# Fitting a Helical Minibinder to a Chorismate Mutase Domain

A binder must bury nonpolar surface without stripping water from charges that it cannot pair. That problem was acute on this chorismate mutase domain-containing protein from Peptostreptococcus, whose largely helical site mixed hydrophobic side chains with lysines and carboxylates. All structures and binding outcomes described here were computed from models of the complex, and none was measured.

Target sequence: MDVLLKYRDEIDSIDKELIVLFEKRMDMACLVAEYKKEHGMDIFHPDREFDILKKCISDLNNKKYEEYAVEYIKKIMEISKKLQFDTIK

Starting binder sequence: MKLKEEKGESGESKEERREILRRLFKILIKMARDYIEEYKENGNEESYEDFAYQMNELYAYGKIIMKEIREDGDDDEEIEEEFEEIFLQ

Here is the predicted structure of the unmutated complex.
């Protein structure tokens, strides 16, 4: 059996889970955006975003992924902020 | 809860927080350097807005790290020099 095909099947399965979590995260981002709009709050909260990045480092078990995880979470937060701005326009 | 806070203030939690801050700072500074180099080599009018967005975001996180390190009563001359080199030239 081709090991590469097995690895790709496992990645495809993981990607399905990632997309489900992405949708849940973006749904919550839209709710947060509406709350912020109703209370006159800014979308960009560097203190909160920094806490998320710190937790990313703290929670990560495999340290060889640290740089990639920070980049990943930072990009997710960037996409989330874009969605939040689009939602309350 | 209060007892843990007092004991954490005396050492171990503070040292762990400082180490997380240093590791995160190094990652963010590396990202900033990479953005600067990429923009110098391949930047144009189209890519400028993304470059500026990324650098502004990294600057905001860097400022928070500088503030938290100073609040812990530690002076990290290496980190401060790197921050100034990248963001305050």
């Amino acid at each position: 059996m081709d090991v590469l095909l097995k690895y790709r099947d496992e990645i495809d399965s993981i990607d399905k889970e990632l997309i489900v979590l992405f949708e849940k995260r973006m749904d919550m981002a839209c709710l947060v955006a509406e709350y912020k709009k109703e209370h006159g709050m800014d979308i960009f909260h560097p203190d909160r975003e920094f806490d998320i990045l710190k937790k990313c480092i703290s929670d990560l078990n495999n340290k060889k992924y640290e740089e990639y995880a920070v980049e990943y979470i930072k990009k997710i937060m960037e996409i989330s902020k874009k969605l939040q701005f689009d939602t309350i326009k | 809860m209060k007892l843990k806070e007092e004991k954490g203030e005396s050492g171990e939690s503070k040292e762990e927080r400082r180490e997380i801050l240093r590791r995160l700072f190094k990652i963010l500074i590396k990202m900033a350097r990479d953005y600067i180099e990429e923009y110098k080599e391949n930047g144009n009018e189209e890519s400028y807005e993304d470059f500026a967005y990324q650098m502004n975001e990294l600057y905001a996180y860097g400022k928070i790290i500088m503030k938290e390190i100073r609040e812990d009563g530690d002076d990290d001359e290496e980190i401060e020099e790197e921050f100034e080199e990248i963001f305050l030239q």

The 89-residue binder met the site with two helices. Each mutant was made from the working design, the best so far, and compared with it. All mutations were in the binder.

## 1. M31→F, Y61→W, K67→R and D74→I

Binder M31 lay against target K74, while Y61 hydrogen bonded to target E49 and packed against E49, F50, L53 and K74. Binder K67 and D74 had no lasting partners. Predicted affinity increased, and this mutant became the working design.

F31 covered target E67, V70 and E71. W61 lost the hydrogen bond but added target M77 to its packing, R67 paired with target D47, and I74 remained unengaged. Broader aromatic surfaces and the new salt bridge may each have contributed.

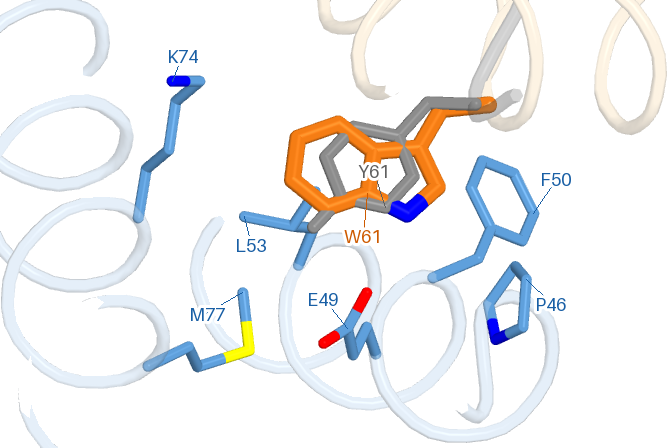
Y61→W near target E49, F50, L53, K74 and M77, with the old side chain gray, the new one orange and target residues blue. Throughout, dashed lines are the polar contacts of just the one model drawn; a bond that most other predictions lack is treated as absent in the text.

## 2. L24→Y, K30→Y, Q54→D and I64→P

Binder L24 nestled among target F50, L53, K54, I57 and V70. K30 paired with target E67, Q54 hydrogen bonded to target K74, and I64 touched target P46, D47 and F50. Predicted affinity fell sharply.

No reliable bound arrangement emerged. Tyrosine may have crowded the leucine's niche, or proline may have disrupted the second helix.

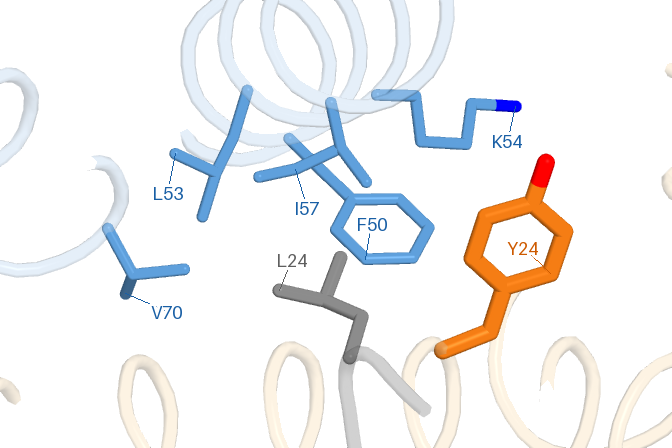
L24→Y among target F50, L53, K54, I57 and V70.

## 3. F31→L, E57→R, I64→M and E68→L

Binder F31 covered target E67, V70 and E71, and I64 touched target P46, D47 and F50. E57 formed salt bridges with target K74 and K81, as E68 did with target K54. The result was a large predicted loss.

L31 retained only target E71, M64 lost D47, and L68 met F50. R57 touched target F44 and paired with E49 but sat near positive K81, while binder R67 lost its salt bridge. Reduced packing and fewer ion pairs probably shared the cost.

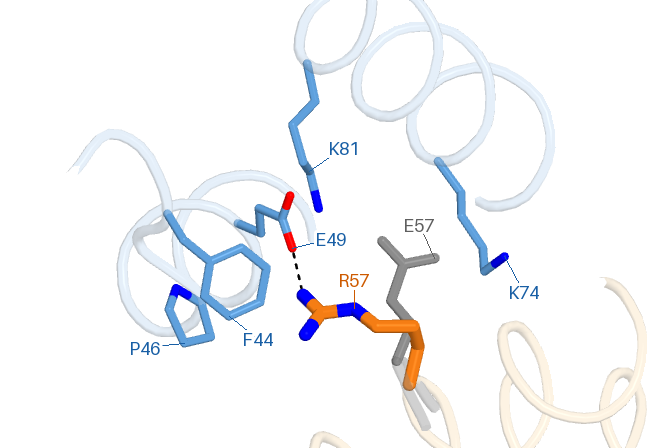
E57→R near target F44, E49, K74 and K81.

## 4. E68→Q

Binder E68 formed a salt bridge with target K54. Predicted affinity was essentially unchanged, and the working design kept glutamate.

Q68 only grazed target F50 and K54, and binder L24 lost contact with K54. The ion pair may have earned little beyond the cost of desolvating it.

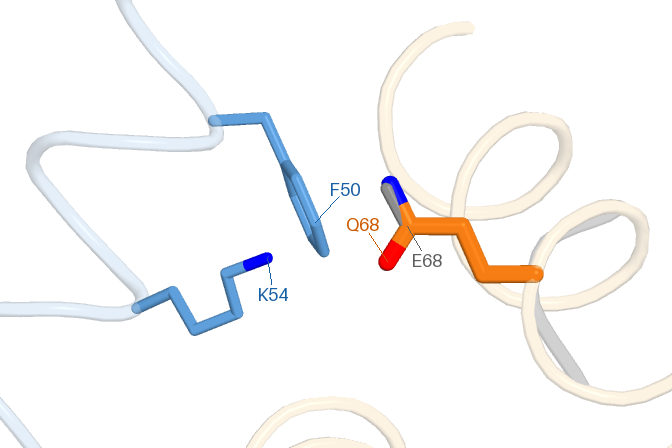
E68→Q beside target F50 and K54.

## 5. I20→E, L24→V, Y53→K and A60→M

Binder I20 rested on target I57, and L24 filled the niche between target F50 and V70. Y53 touched target E78 and hydrogen bonded to K81, while A60 brushed target P46. The combination was expected to reduce affinity greatly.

E20 stayed on target I57 and hydrogen bonded to the S58 backbone, and M60 packed against P46. However, V24 reached only I57 and K53 had no steady partner. An underfilled niche was a plausible cause, though it was not isolated.

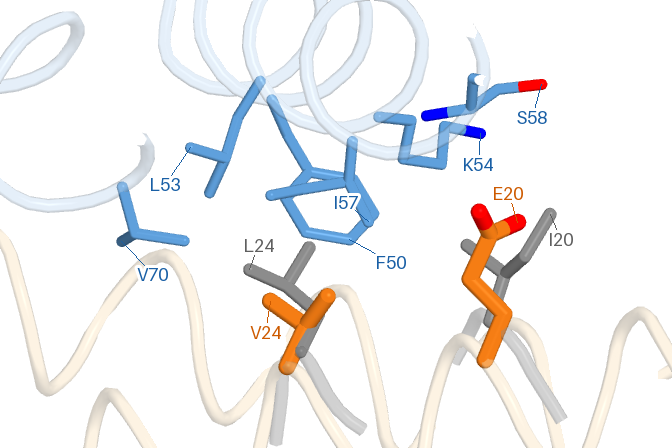
L24→V and I20→E near target F50, L53, I57, S58 and V70.

## 6. F31→Y

Binder F31 lay across target E67, V70 and E71. Predicted affinity was lower with the added hydroxyl.

Y31 preserved that packing and hydrogen bonded to the target backbone at E67 and E71. A helical backbone already satisfies its own hydrogen bonds, so the new ones perhaps failed to repay the hydroxyl's lost water.

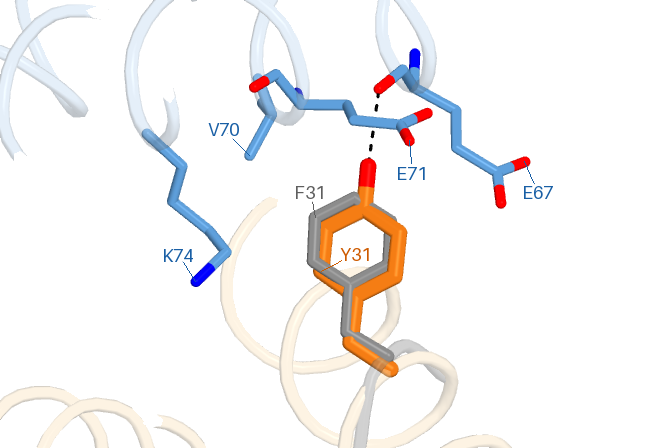
F31→Y against target E67, V70, E71 and K74.

## 7. E57→L and I65→A

Binder E57 paired with target K74 and K81 but lay near negative E49, and I65 touched target F50. The two mutations were expected to enhance affinity, and both entered the working design.

L57 packed against target F44, A65 still touched F50, and binder F31 gained target K74. Binder D50 also no longer sat close to target E78. Nonpolar packing and relief of repulsion may have outweighed the lost salt bridges, though neither mutation was tested alone.

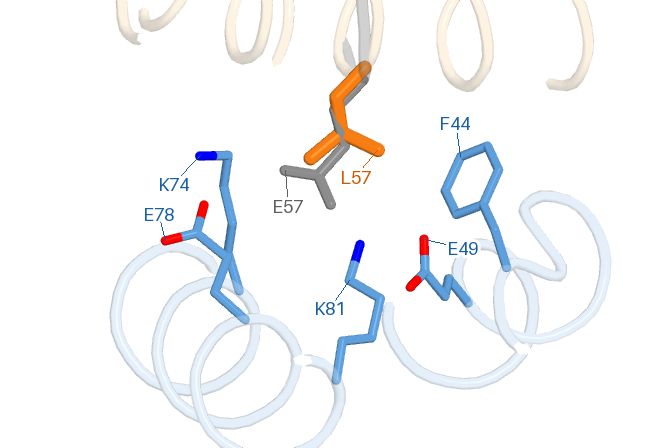
E57→L near target F44, E49, K74, E78 and K81.

## 8. L28→Q

Binder L28 made only glancing contact with target F50 and L53. Predicted affinity decreased steeply.

Q28 grazed the same residues, so the contacts did not explain the result. The leucine may have supported the binder's own core, or the amide may have been poorly solvated in this hydrophobic setting.

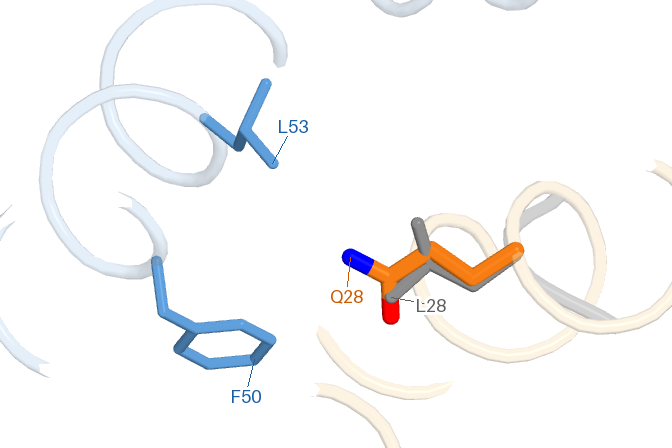
L28→Q near target F50 and L53.

## 9. E68→Q

In the current working design, binder E68 touched target F50 and paired with K54, close to negative D51. The mutation was expected neither to help nor to hurt, and was not kept.

Q68 retained target F50 and hydrogen bonded to K54. Removing the charge probably gave up attraction and repulsion in similar measure.

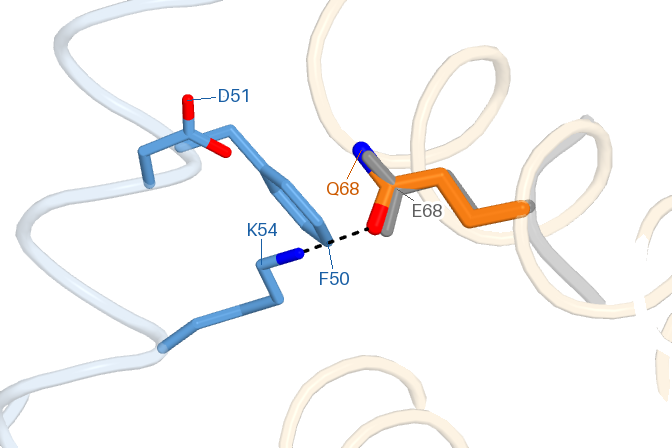
E68→Q among target F50, D51 and K54.

## 10. L28→M, Y53→Q, I64→F and A65→W

Binder L28 skimmed target F50 and L53, and Y53 hydrogen bonded to target K81. I64 touched target P46, D47 and F50, and A65 also met F50. Predicted affinity was far lower.

F64 and W65 kept their predecessors' partners, M28 grazed only F50, and Q53 disengaged. New contacts appeared, including a hydrogen bond from binder Y35 to target K74, but binder R67 lost target D47. The bulky rings may have shifted the helix.

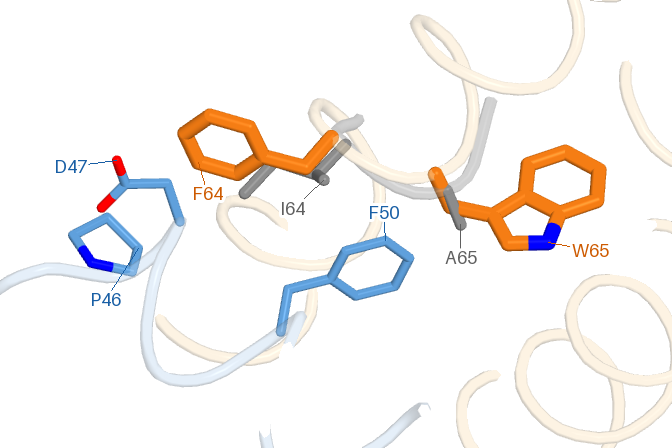
I64→F and A65→W near target P46, D47 and F50.

## 11. L28→P, F31→Y, L57→R and A65→V

Binder L28 bordered target F50 and L53, F31 spanned target E67, V70, E71 and K74, L57 met target F44, and A65 met F50. These mutations were expected to hurt badly.

The binder could not be placed with confidence. Y31 had already been unfavorable alone, and proline probably distorted the first helix.

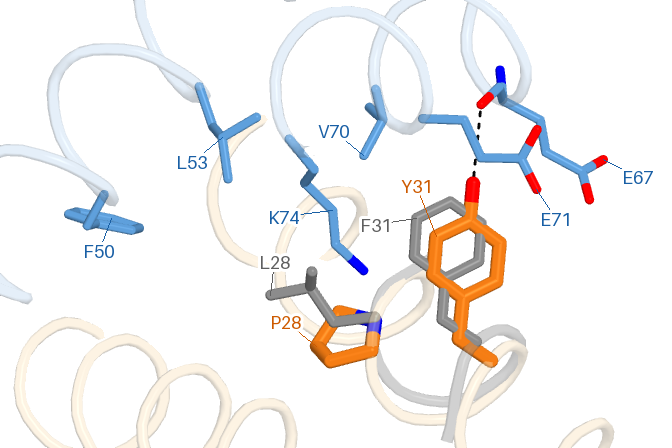
F31→Y and L28→P near target F50, L53, E67, V70 and K74.

## 12. L21→F

Binder L21 packed against target F50. Exchanging it for an aromatic ring brought a predicted loss.

F21 still touched target F50, and other contacts were gained: binder E12 with target S58, I20 with target K54, and L28 with F50. These did not account for the loss, although the ring may have fitted less comfortably than leucine.

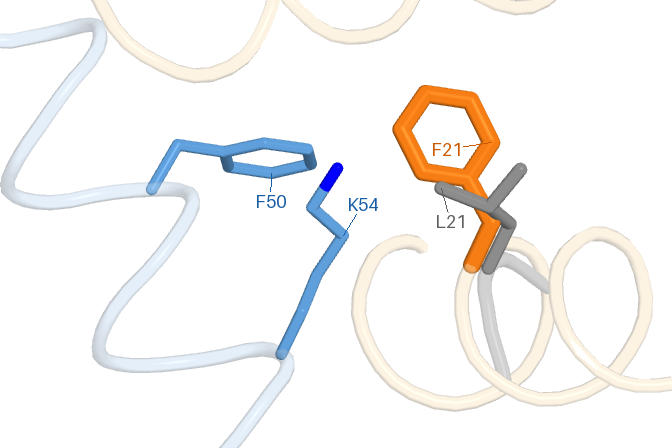
L21→F beside target F50 and K54.

## 13. L21→M, R23→Y, I64→L and A65→V

Binder L21, I64 and A65 surrounded target F50, with I64 also reaching P46 and D47. R23 formed a salt bridge with target E66, near positive K63. Predicted affinity dropped markedly.

The modelled placement was too uncertain to interpret. Reshaping the surface around target F50 while removing an ion pair may have been too disruptive.

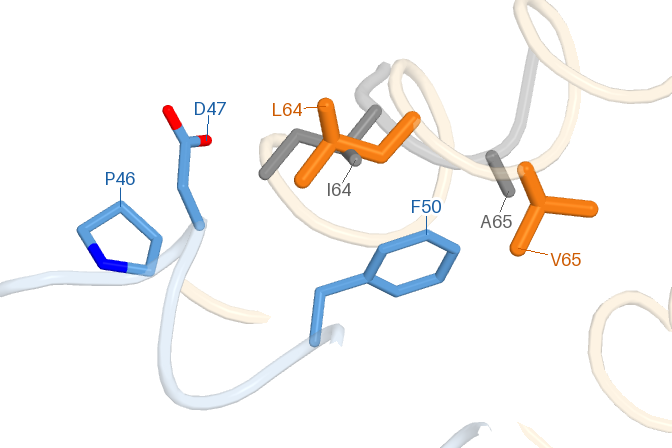
I64→L and A65→V near target P46, D47 and F50.

## 14. L21→V, L24→Y, F31→W and L57→A

Binder L21 touched target F50, L24 occupied the neighboring niche, F31 covered target V70 and its charged neighbors, and L57 touched target F44. A severe predicted loss followed.

No dependable complex was obtained. Tyrosine at 24 again accompanied such a result, consistent with crowding, but shrinking the other two leucines or enlarging F31 could also have mattered.

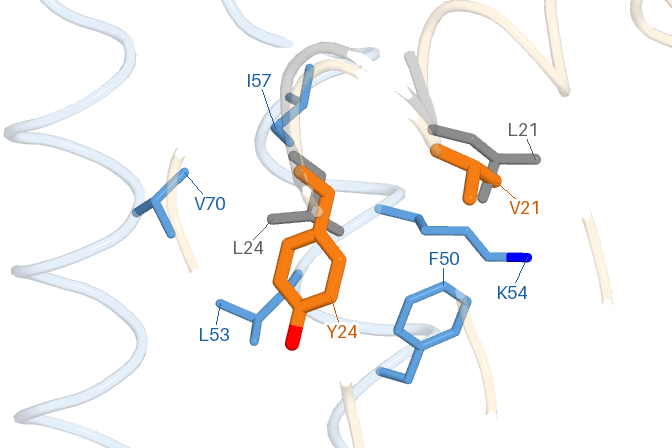
L24→Y and L21→V near target F50, L53, K54, I57 and V70.

## 15. R17→N

Binder R17 lay near target K54, another positive charge. Predicted affinity held roughly steady, and the working design retained arginine.

N17 made only marginal contact with target K54. Water and side-chain flexibility had probably already softened the repulsion.

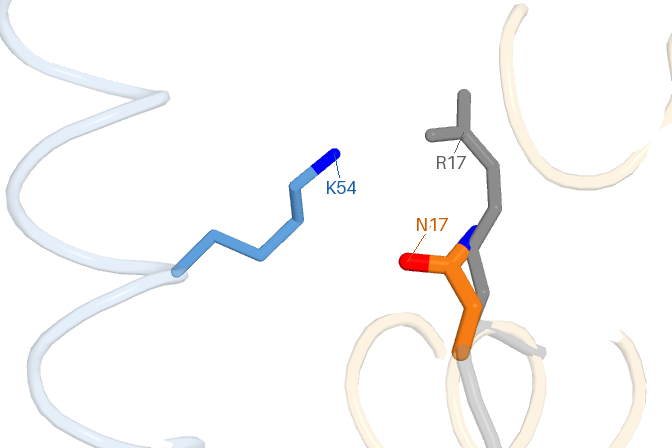
R17→N beside target K54.

## 16. L21→M

Binder L21 rested on target F50. Methionine in its place was expected to reduce affinity.

M21 reached both target F50 and K54, while binder R67 lost its salt bridge to target D47. Since phenylalanine had also fared worse, leucine's compact, branched shape probably suited this spot better than a longer side chain.

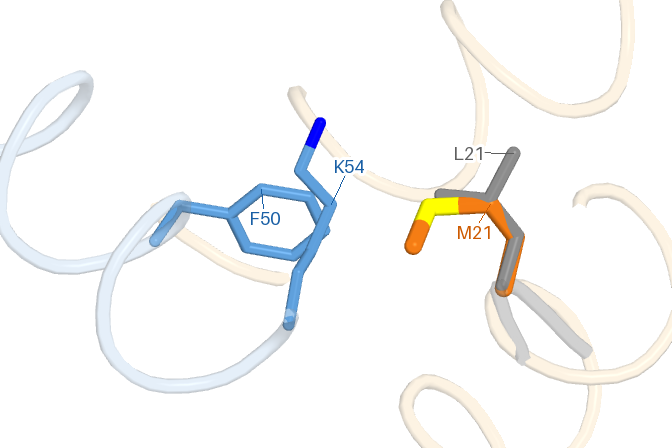
L21→M beside target F50 and K54.

## 17. I64→V

Binder I64 packed against target P46, D47 and F50. Predicted affinity was higher, and valine joined the working design.

V64 kept the same partners. Binder L28 now packed against target F50, L57 reached target E78, and A60 met target F44, although Y53 lost its hydrogen bond to target K81 and W61 left F50. Removing one carbon may have let the helices settle more snugly.

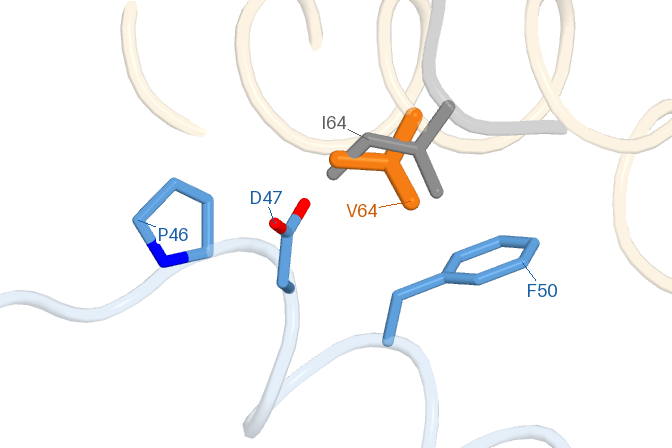
I64→V against target P46, D47 and F50.

## 18. E68→Q

Binder E68 still touched target F50, paired with K54 and lay near D51. There was no appreciable predicted gain or loss, and glutamate stayed.

Q68 kept target F50 and hydrogen bonded to both D51 and K54. An amide can donate and accept hydrogen bonds, which apparently compensated for the salt bridge.

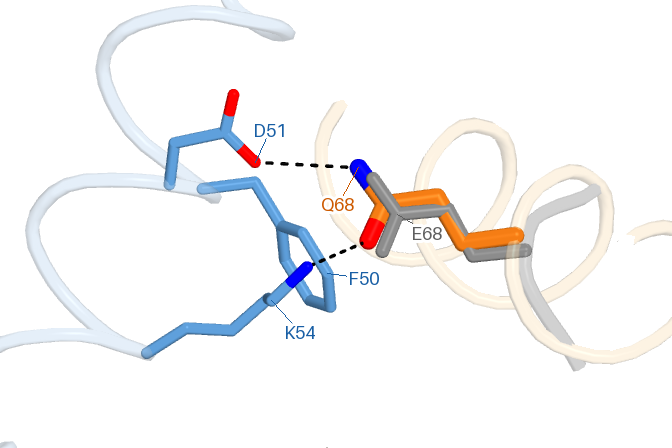
E68→Q among target F50, D51 and K54.

## The resulting design

Mutant 17 was the best overall, carrying M31→F, E57→L, Y61→W, I64→V, I65→A, K67→R and D74→I. Its interface was confidently modelled, and its predicted affinity was far higher than that of the starting binder.

Final binder sequence: MKLKEEKGESGESKEERREILRRLFKILIKFARDYIEEYKENGNEESYEDFAYQMNLLYAWGKVAMREIREDGIDDEEIEEEFEEIFLQ

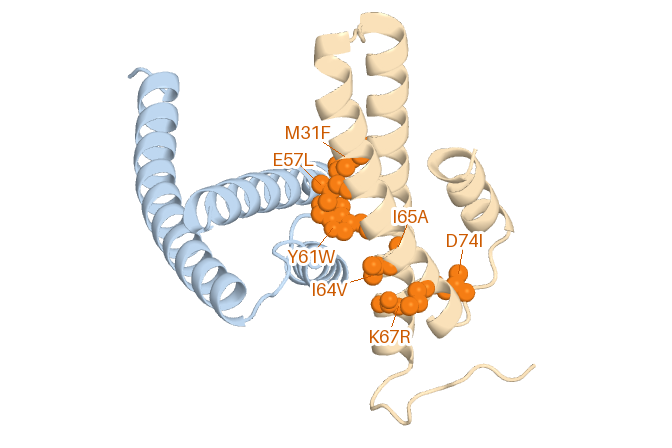
The final complex, with the target pale blue, the binder pale orange and side chains that differ from the start shown as orange spheres.

## What the predictions favored

On the binder's first helix, the predictions favored leucines at 21, 24 and 28 around target F50 and L53, and phenylalanine at 31 over target V70. Single mutations supported the choices at 21, 28 and 31, whereas the case for L24 rested on its contacts and on combined mutants.

On the second helix, they favored leucine at 57 against target F44, tryptophan at 61 reaching target L53 and M77, and small side chains, V64 and A65, beside target F50. Only valine's benefit was isolated.

Binder R23, K30 and R67 supplied salt bridges to target E66, E67 and D47, although their separate worth was untested. Binder positions 17 and 68 each tolerated a neutral amide.

The predictions argued against polar groups at binder positions 28 and 31, longer side chains at 21 and, less directly, bulk at 24, 64 and 65 or proline within either helix. Overall, this site appeared to reward well-fitted nonpolar side chains more than additional contacts or hydrogen bonds.